Interviewer: The target is a DUF4258 domain-containing protein: MDCETLKFSRHALERMFERRISEPEVEEAVRNGEVIEEYSEDTPYPSQLLLGWFGGRPLHVVAAYDPGSGTCVVITAYVPDATQWNEDFKTRR

The starting nanobody, numbered sequentially along its chain, is: QLQLVESGGGLVQAGGSMRLSCAASRNIIYVNVGWHRQAPGKQRELVAKIAGTRITYADSVKGRFTISRDNTKNTVYLQMNSLKVEDTAVYYCAAFDLFSEEDYWGQGTQVTVSS

Here is the predicted structure of the unmutated complex.
């Protein structure tokens, strides 16, 4: 996503704390990560599931983009469970 | 918590059609949804799923079944055409919620295809 501003929802911050995920890791995934799913038709703003990598671990981030303001909002973030995701971490087993 | 309730199952003759519905107890915007089935004595298998905008079908149902969703009604559908006896199974609605990182399952609905 091409974000002028990046904001974190309360839910995202809680998950990042619980999962020991840093703000820089999430920002890297949002800006430079691979889009693996799109959630566009039923949200107020276009949303994506992004895959990023930090220190060899996968990171999933759900972010919404408001093109009017250039603001991205992080909806949630987690480390995908290797037992539930295929080896590329792009599709569920 | 997300509750899923299937409906629309029953008895149908081979070659016939049937539509299954799955009502979700809340919005399914950031929820990946799908249908699985389990025939007696067999393992549960994926039938169809929607992950974001991407749809996947099992080879055995491709061209005959269509999955869809209406997020304004919090409902997932499975349109089943050209039904075969081999399609006889309990059909389960399934969801993966990106928020909770949890899987949810309905109780299932029986589909029986008679020759």
């Amino acid at each position: 996503m091409d974000c002028e501003t990046l904001k974190f929802s309360r839910h995202a911050l809680e998950r990042m704390f619980e999962r020991r995920i840093s703000e820089p890791e999430v920002e890297e995934a949002v800006r430079n990560g691979e889009v693996i799913e799109e959630y566009s038709e039923d949200t107020p703003y276009p949303s994506q599931l992004l895959l990023g990598w930090f220190g060899g671990r996968p990171l999933h981030v759900v972010a919404a983009y408001d093109p009017g303001s250039g603001t991205c909002v992080v909806i949630t973030a987690y480390v995908p469970d290797a037992t539930q995701w295929n080896e590329d971490f792009k599709t569920r087993r | 918590q997300l509750q899923l309730v299937e409906s629309g199952g029953g008895l149908v003759q081979a070659g016939g059609s049937m539509r299954l519905s799955c009502a979700a107890s809340r919005n399914i915007i950031y929820v990946n949804v799908g249908w699985h089935r389990q025939a007696p004595g067999k393992q549960r298998e994926l039938v169809a799923k929607i992950a974001g905008t991407r749809i996947t079908y099992a080879d055995s149902v491709k061209g005959r079944f269509t999955i869809s969703r209406d997020n304004t009604k919090n409902t997932v559908y499975l349109q089943m055409n050209s039904l075969k006896v081999e399609d006889t199974a309990v059909y389960y609605c399934a969801a993966f919620d990106l928020f909770s990182e949890e899987d949810y399952w309905g109780q299932g609905t029986q589909v029986t295809v008679s020759s």

Designer: Every structure and binding outcome here is computed, not measured.

Interviewer: What does F96→N do in the nanobody's CDR3?

Designer: Predicted affinity decreases sharply. F96 rests against target W85 and R92, and with asparagine the model cannot place the nanobody reliably. A small amide probably cannot replace the broad ring face that suits tryptophan and arginine.

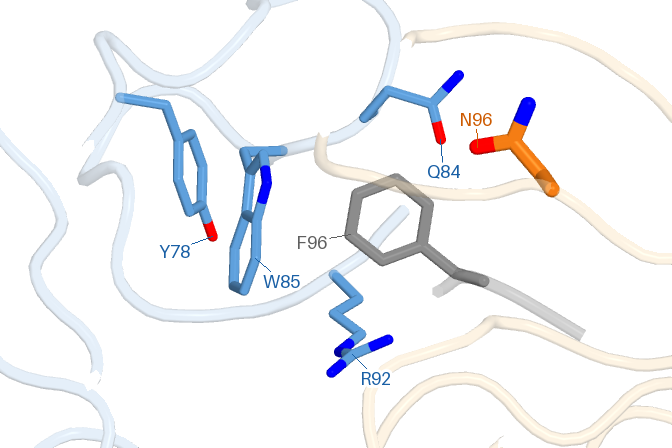
F96→N, with the old side chain gray, the new one orange, and target Y78, Q84, W85 and R92 blue. Throughout, dashed lines are the polar contacts of just the one model drawn; the text follows the consensus of the predictions, so the two can differ.

Interviewer: And N32→S, in CDR1?

Designer: It is predicted to weaken binding. N32 hydrogen-bonds to target Y39, whereas serine, probably too short, makes no lasting contact. Binder L98 also loses target L49 and V62, and binder F99 loses its backbone hydrogen bond to target H11.

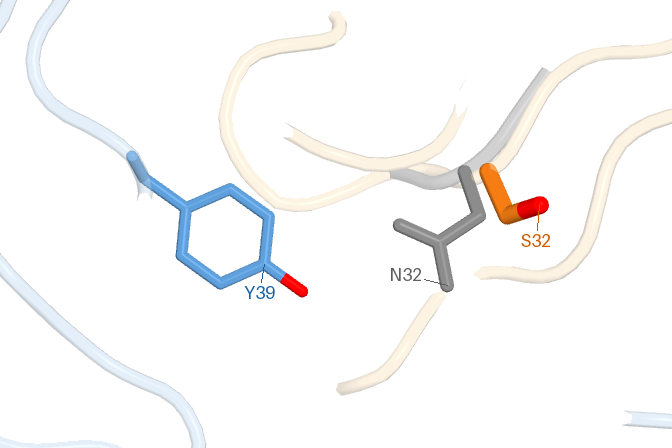
N32→S beside target Y39.

Interviewer: What about R54→K, in CDR2?

Designer: Predicted affinity is about the same. Arginine forms a salt bridge with target E37, while lysine only grazes target I36, so that bridge seems to contribute little. The starting design remains the baseline.

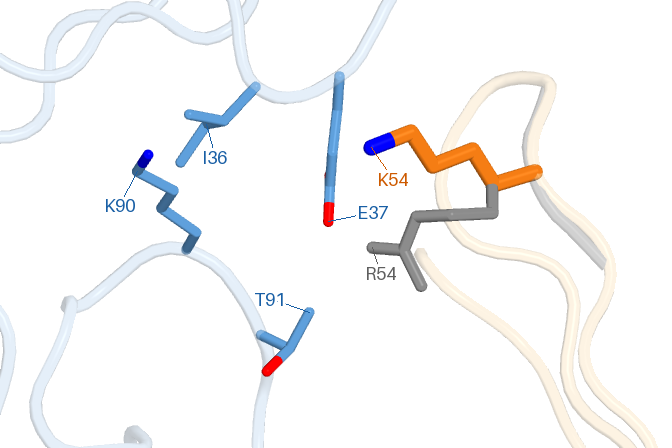
R54→K with target I36, E37, K90 and T91.

Interviewer: How does Y30→F fare in CDR1?

Designer: This variant is less likely to bind, by the model. The ring still lies against target Y39, S47, V62 and I75, but without its hydroxyl the hydrogen bond to S47 disappears, which plausibly explains the decline. F30 also picks up target T43 as binder I29 loses it, and binder A51 meets target E37.

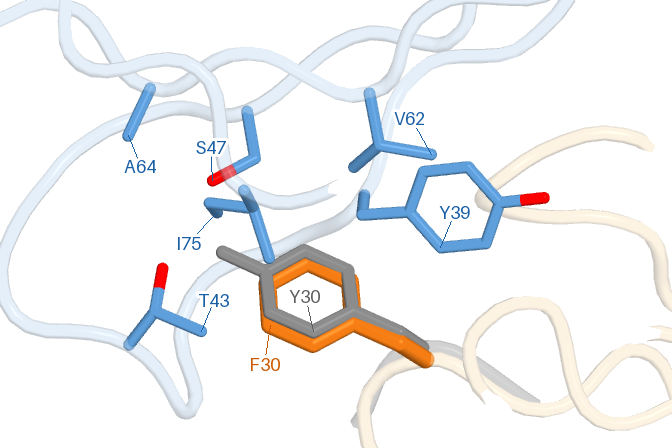
Y30→F among target Y39, T43, S47, V62 and I75.

Interviewer: Suppose Y30→F comes with G52→D and R54→V in CDR2.

Designer: Predicted affinity falls steeply, and no reliable binding arrangement emerges. In the baseline, G52 lightly brushes target E37, E38 and Y39. Aspartate there may be repelled by the glutamates just as valine removes a nearby positive charge, though neither substitution is tested alone.

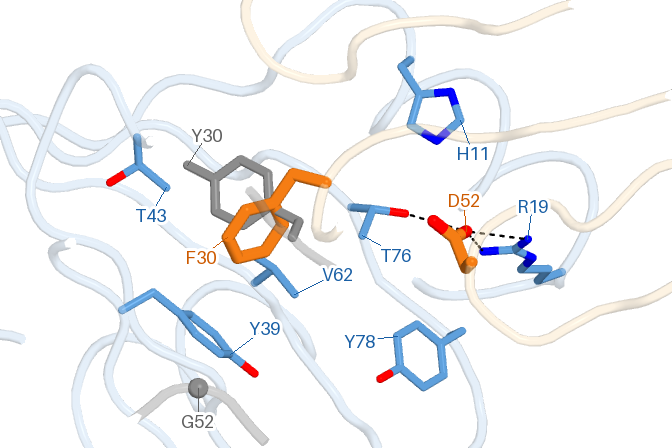
Y30→F and G52→D, with target residues including Y39, T43 and V62.

Interviewer: What of G52→W in CDR2, with F99→K and S100→E in CDR3?

Designer: Together they are predicted to weaken binding greatly, leaving the nanobody's position uncertain. Binder F99 had nestled against target H11 and I75, its backbone bonding to H11 and R15. Lysine may suit that partly nonpolar, partly basic patch poorly, and tryptophan may crowd the space around G52, but the effects cannot be separated.

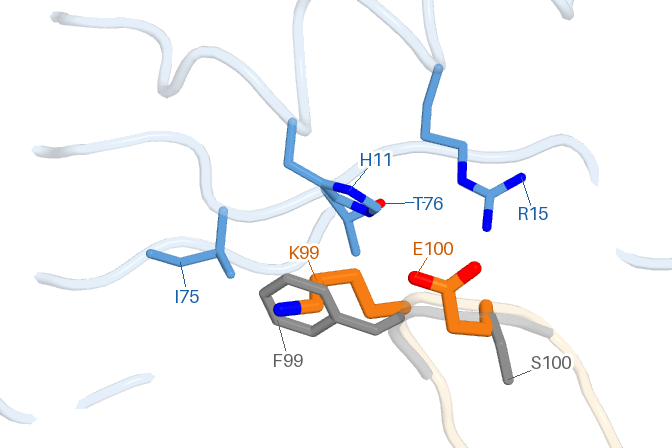
F99→K and S100→E laid onto the baseline's pose, near target H11, R15, I75 and T76.

Interviewer: And E101→D alone, in CDR3?

Designer: The model finds it far less likely to bind. E101 forms salt bridges with target R15 and R19 and leans on Y78, while the aspartate variant has no dependable placement. The charge is unchanged, so the reach of glutamate's extra methylene probably matters.

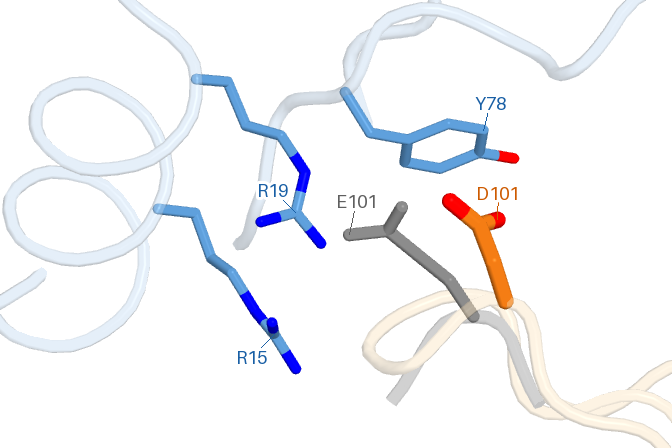
E101→D laid onto the baseline's pose, with target R15, R19 and Y78.

Interviewer: What happens with T53→N in CDR2, plus L98→W and S100→E in CDR3?

Designer: Predicted affinity drops a long way, with no convincing complex. Binder T53 had paired backbone to backbone with target E38, and binder L98 had fitted against target Y39, L49 and V62. Tryptophan could be too bulky for that hydrophobic patch, although the other substitutions may share the blame.

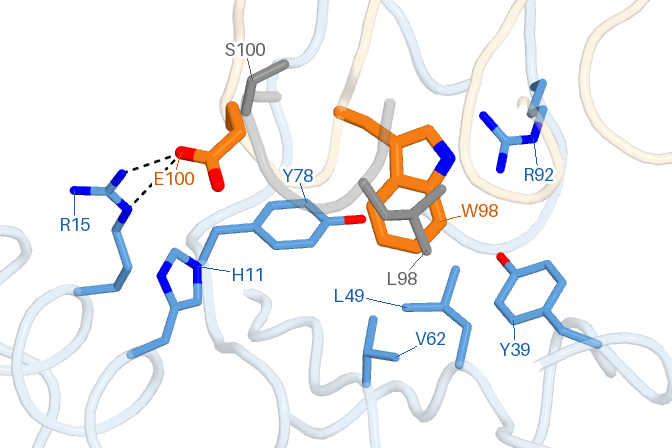
L98→W and S100→E, with target residues including R15, Y39, L49 and V62.

Interviewer: How about N32→R, F99→Y and S100→N?

Designer: Binding is predicted to be much weaker, and the model settles on no trustworthy arrangement. Arginine is far longer than the asparagine that bonded to target Y39, and tyrosine adds a hydroxyl to the ring beside target H11 and I75. Either might fit badly.

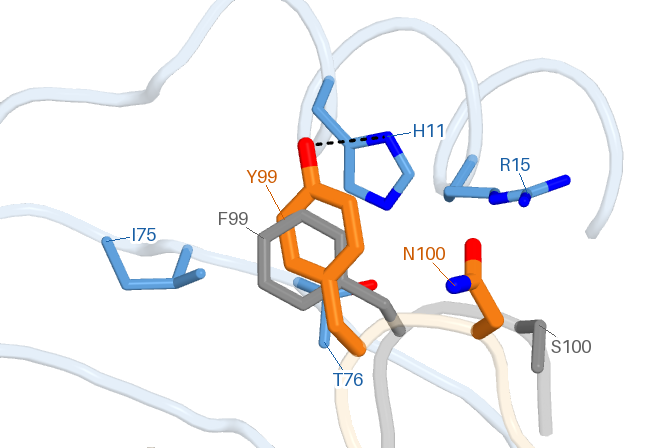
F99→Y and S100→N near target H11, R15, I75 and T76.

Interviewer: And N32→H, F99→L and S100→T, at those same positions?

Designer: Predicted affinity increases, and this variant becomes the baseline. H32 keeps the hydrogen bond to target Y39 and adds packing against it. L99 retains the backbone bonds to target H11 and R15 and still lies against H11, but trades I75 for T76. T100, like serine, only skims target R15. Elsewhere, binder R54 gains packing with target E37, and binder L98 loses target Y39. A snugger fit is plausible, but the credit belongs to the three together.

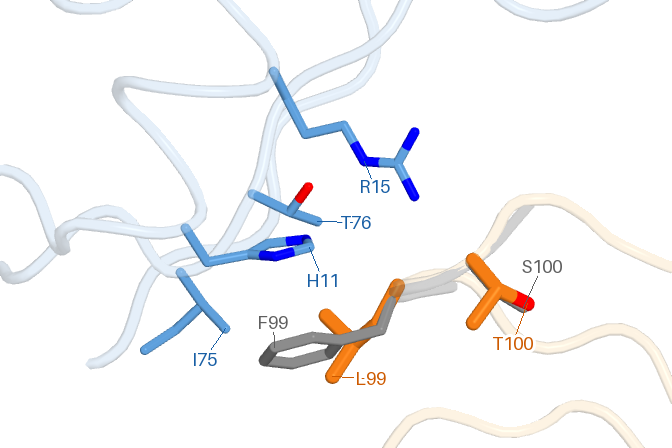
F99→L and S100→T near target H11, R15, I75 and T76.

Interviewer: On that baseline, what does D97→S do in CDR3?

Designer: It is predicted to strengthen binding and is carried forward. Neither residue holds a steady contact with the target, so the effect looks indirect, perhaps through the loop's shape or charge. Binder H32 switches its hydrogen bond from target Y39 to E37 and gains packing against E37 and W85, while binder T53 lets go of target E38.

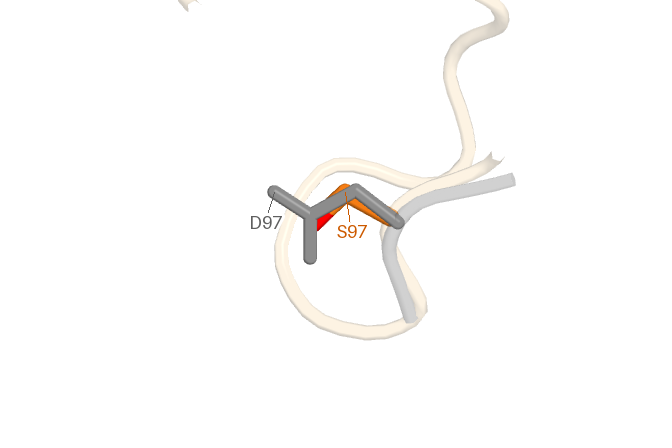
D97→S, with no target residue close enough to draw.

Interviewer: What about I29→R and H32→E in CDR1, with L98→Q in CDR3?

Designer: That variant is far less likely to bind, by the model, which cannot position it with confidence. In the baseline, I29 touches target T43, H32 engages target E37, W85 and R92, and L98 sits against target V62, Y78 and W85. Glutamate may repel E37, and the other two substitutions put polar groups where nonpolar side chains had packed.

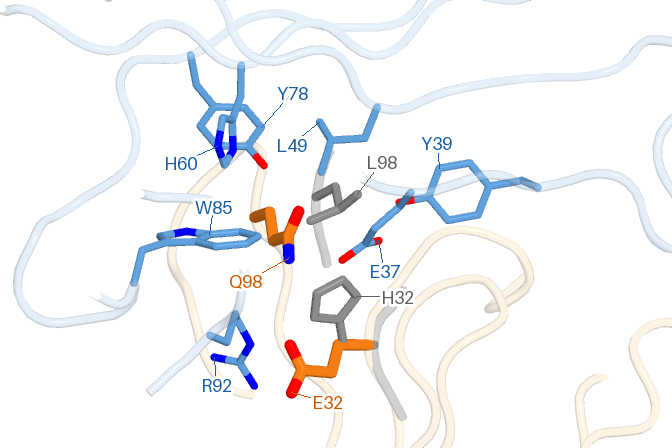
L98→Q and H32→E laid onto the baseline's pose, with target residues including E37, Y78, W85 and R92.

Interviewer: How does R54→K behave on this baseline?

Designer: Predicted binding is essentially unchanged, and arginine stays. R54 bonds to the backbone of target I36 and forms a salt bridge with E37, while lysine keeps no stable contact. Again, these interactions appear dispensable.

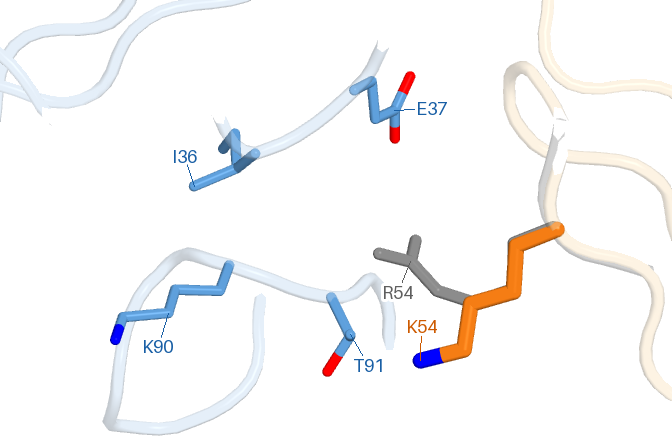
R54→K beside target I36, E37, K90 and T91.

Interviewer: And I29→L in CDR1, K49→Q in CDR2 and L99→Y in CDR3?

Designer: There is a large decrease in predicted affinity. L29 touches target D42 instead of T43, and Q49 loses lysine's hydrogen bond to the backbone of target R92. Y99 adds a hydrogen bond to target H11 and shifts from T76 to I75. Binder H32 swaps its bond to target E37 for Y39, and binder T53 regains target E38. Binder Y30 loses both its packing with target Y39 and its bond to S47. The losses seem to outweigh the gains, though no single cause is isolated.

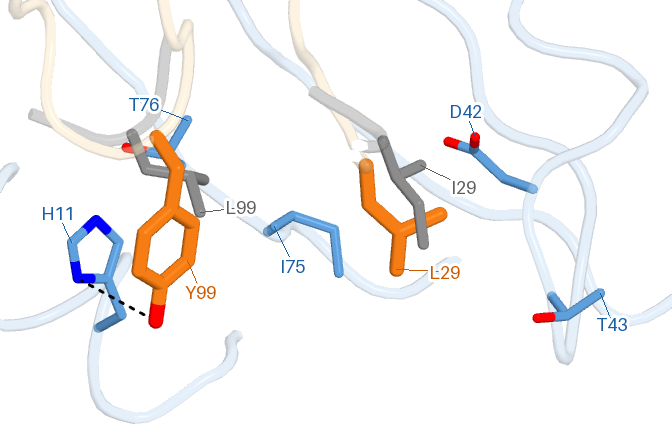
L99→Y and I29→L with target H11, D42, T43, I75 and T76.

Interviewer: What comes of Y30→H, L98→I and L99→P?

Designer: They are predicted to weaken binding substantially. H30 hydrogen-bonds to target S47 and D42 but no longer reaches I75. I98 keeps target Y78 and W85 but loses V62, and P99 retains only the backbone bond to target H11. Binder R54 also loses its bond to target I36, while framework N71 gains contact with target E41. Thinner packing across the three substituted sites is a likely explanation.

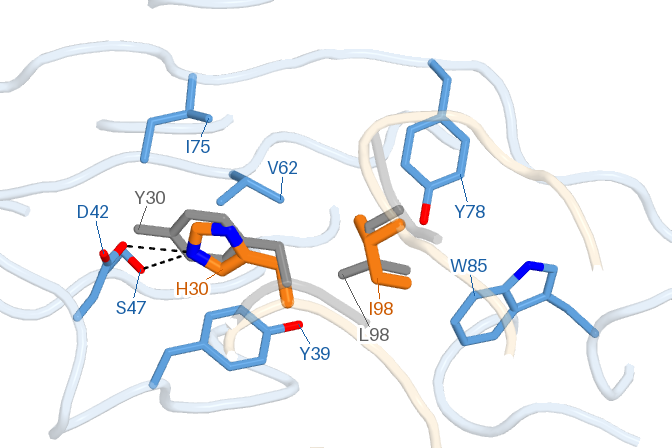
Y30→H and L98→I, with target residues including D42, S47, V62, I75 and W85.

Interviewer: And I29→R and H32→E, combined with E101→D?

Designer: Predicted affinity decreases greatly, with no credible placement on the target. Binder E101 had engaged target R19 and Y78, and shortening it was already damaging alone in the starting design. The CDR1 substitutions may add to that by disturbing contacts with target T43 and E37.

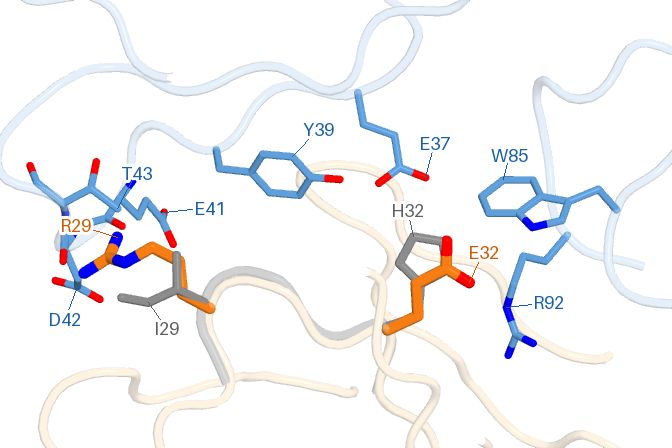
H32→E and I29→R laid onto the baseline's pose, with target residues including E37, T43, W85 and R92.

Interviewer: Which design comes out best overall?

Designer: The one carrying N32→H, D97→S, F99→L and S100→T. Its predicted affinity is far higher than the starting design's, and its interface is modelled with confidence. Its sequence is: QLQLVESGGGLVQAGGSMRLSCAASRNIIYVHVGWHRQAPGKQRELVAKIAGTRITYADSVKGRFTISRDNTKNTVYLQMNSLKVEDTAVYYCAAFSLLTEEDYWGQGTQVTVSS

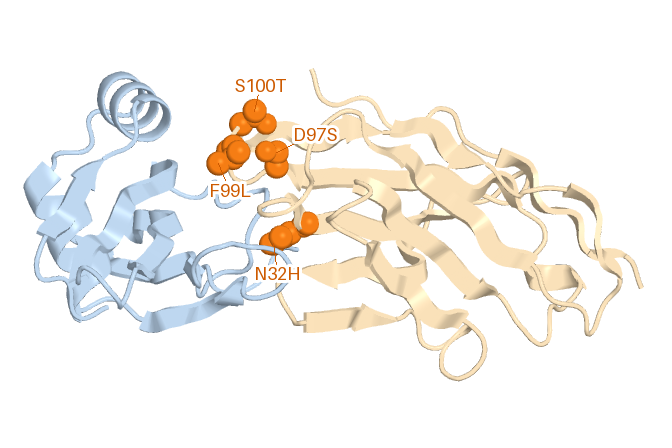
The final complex, with the target pale blue, the binder pale orange and the substituted side chains as orange spheres.

Interviewer: So what does this target want from a binder?

Designer: The clearest evidence comes from single substitutions. The predictions favor tyrosine at binder position 30, with its ring against target Y39, V62 and I75 and its hydroxyl bonded to S47. They favor an aromatic ring at 96 beside target R92, and a glutamate at 101 long enough to reach target R19 and Y78. At 97 they prefer serine to aspartate, even without direct contact.

Combined substitutions suggest, less firmly, histidine at 32 to both pack and hydrogen-bond around target E37, W85 and R92. They also point to leucine at 98 against target V62, Y78 and W85, and leucine at 99 against target H11 and T76. Position 54 accepts arginine or lysine.

The predictions argue against shortening 32 or 101, removing the hydroxyl at 30, or replacing the ring at 96 with a small polar group. Glutamate at 32 or 100, aspartate or tryptophan at 52, and replacements for L98 also warrant caution, though each appears only alongside other substitutions.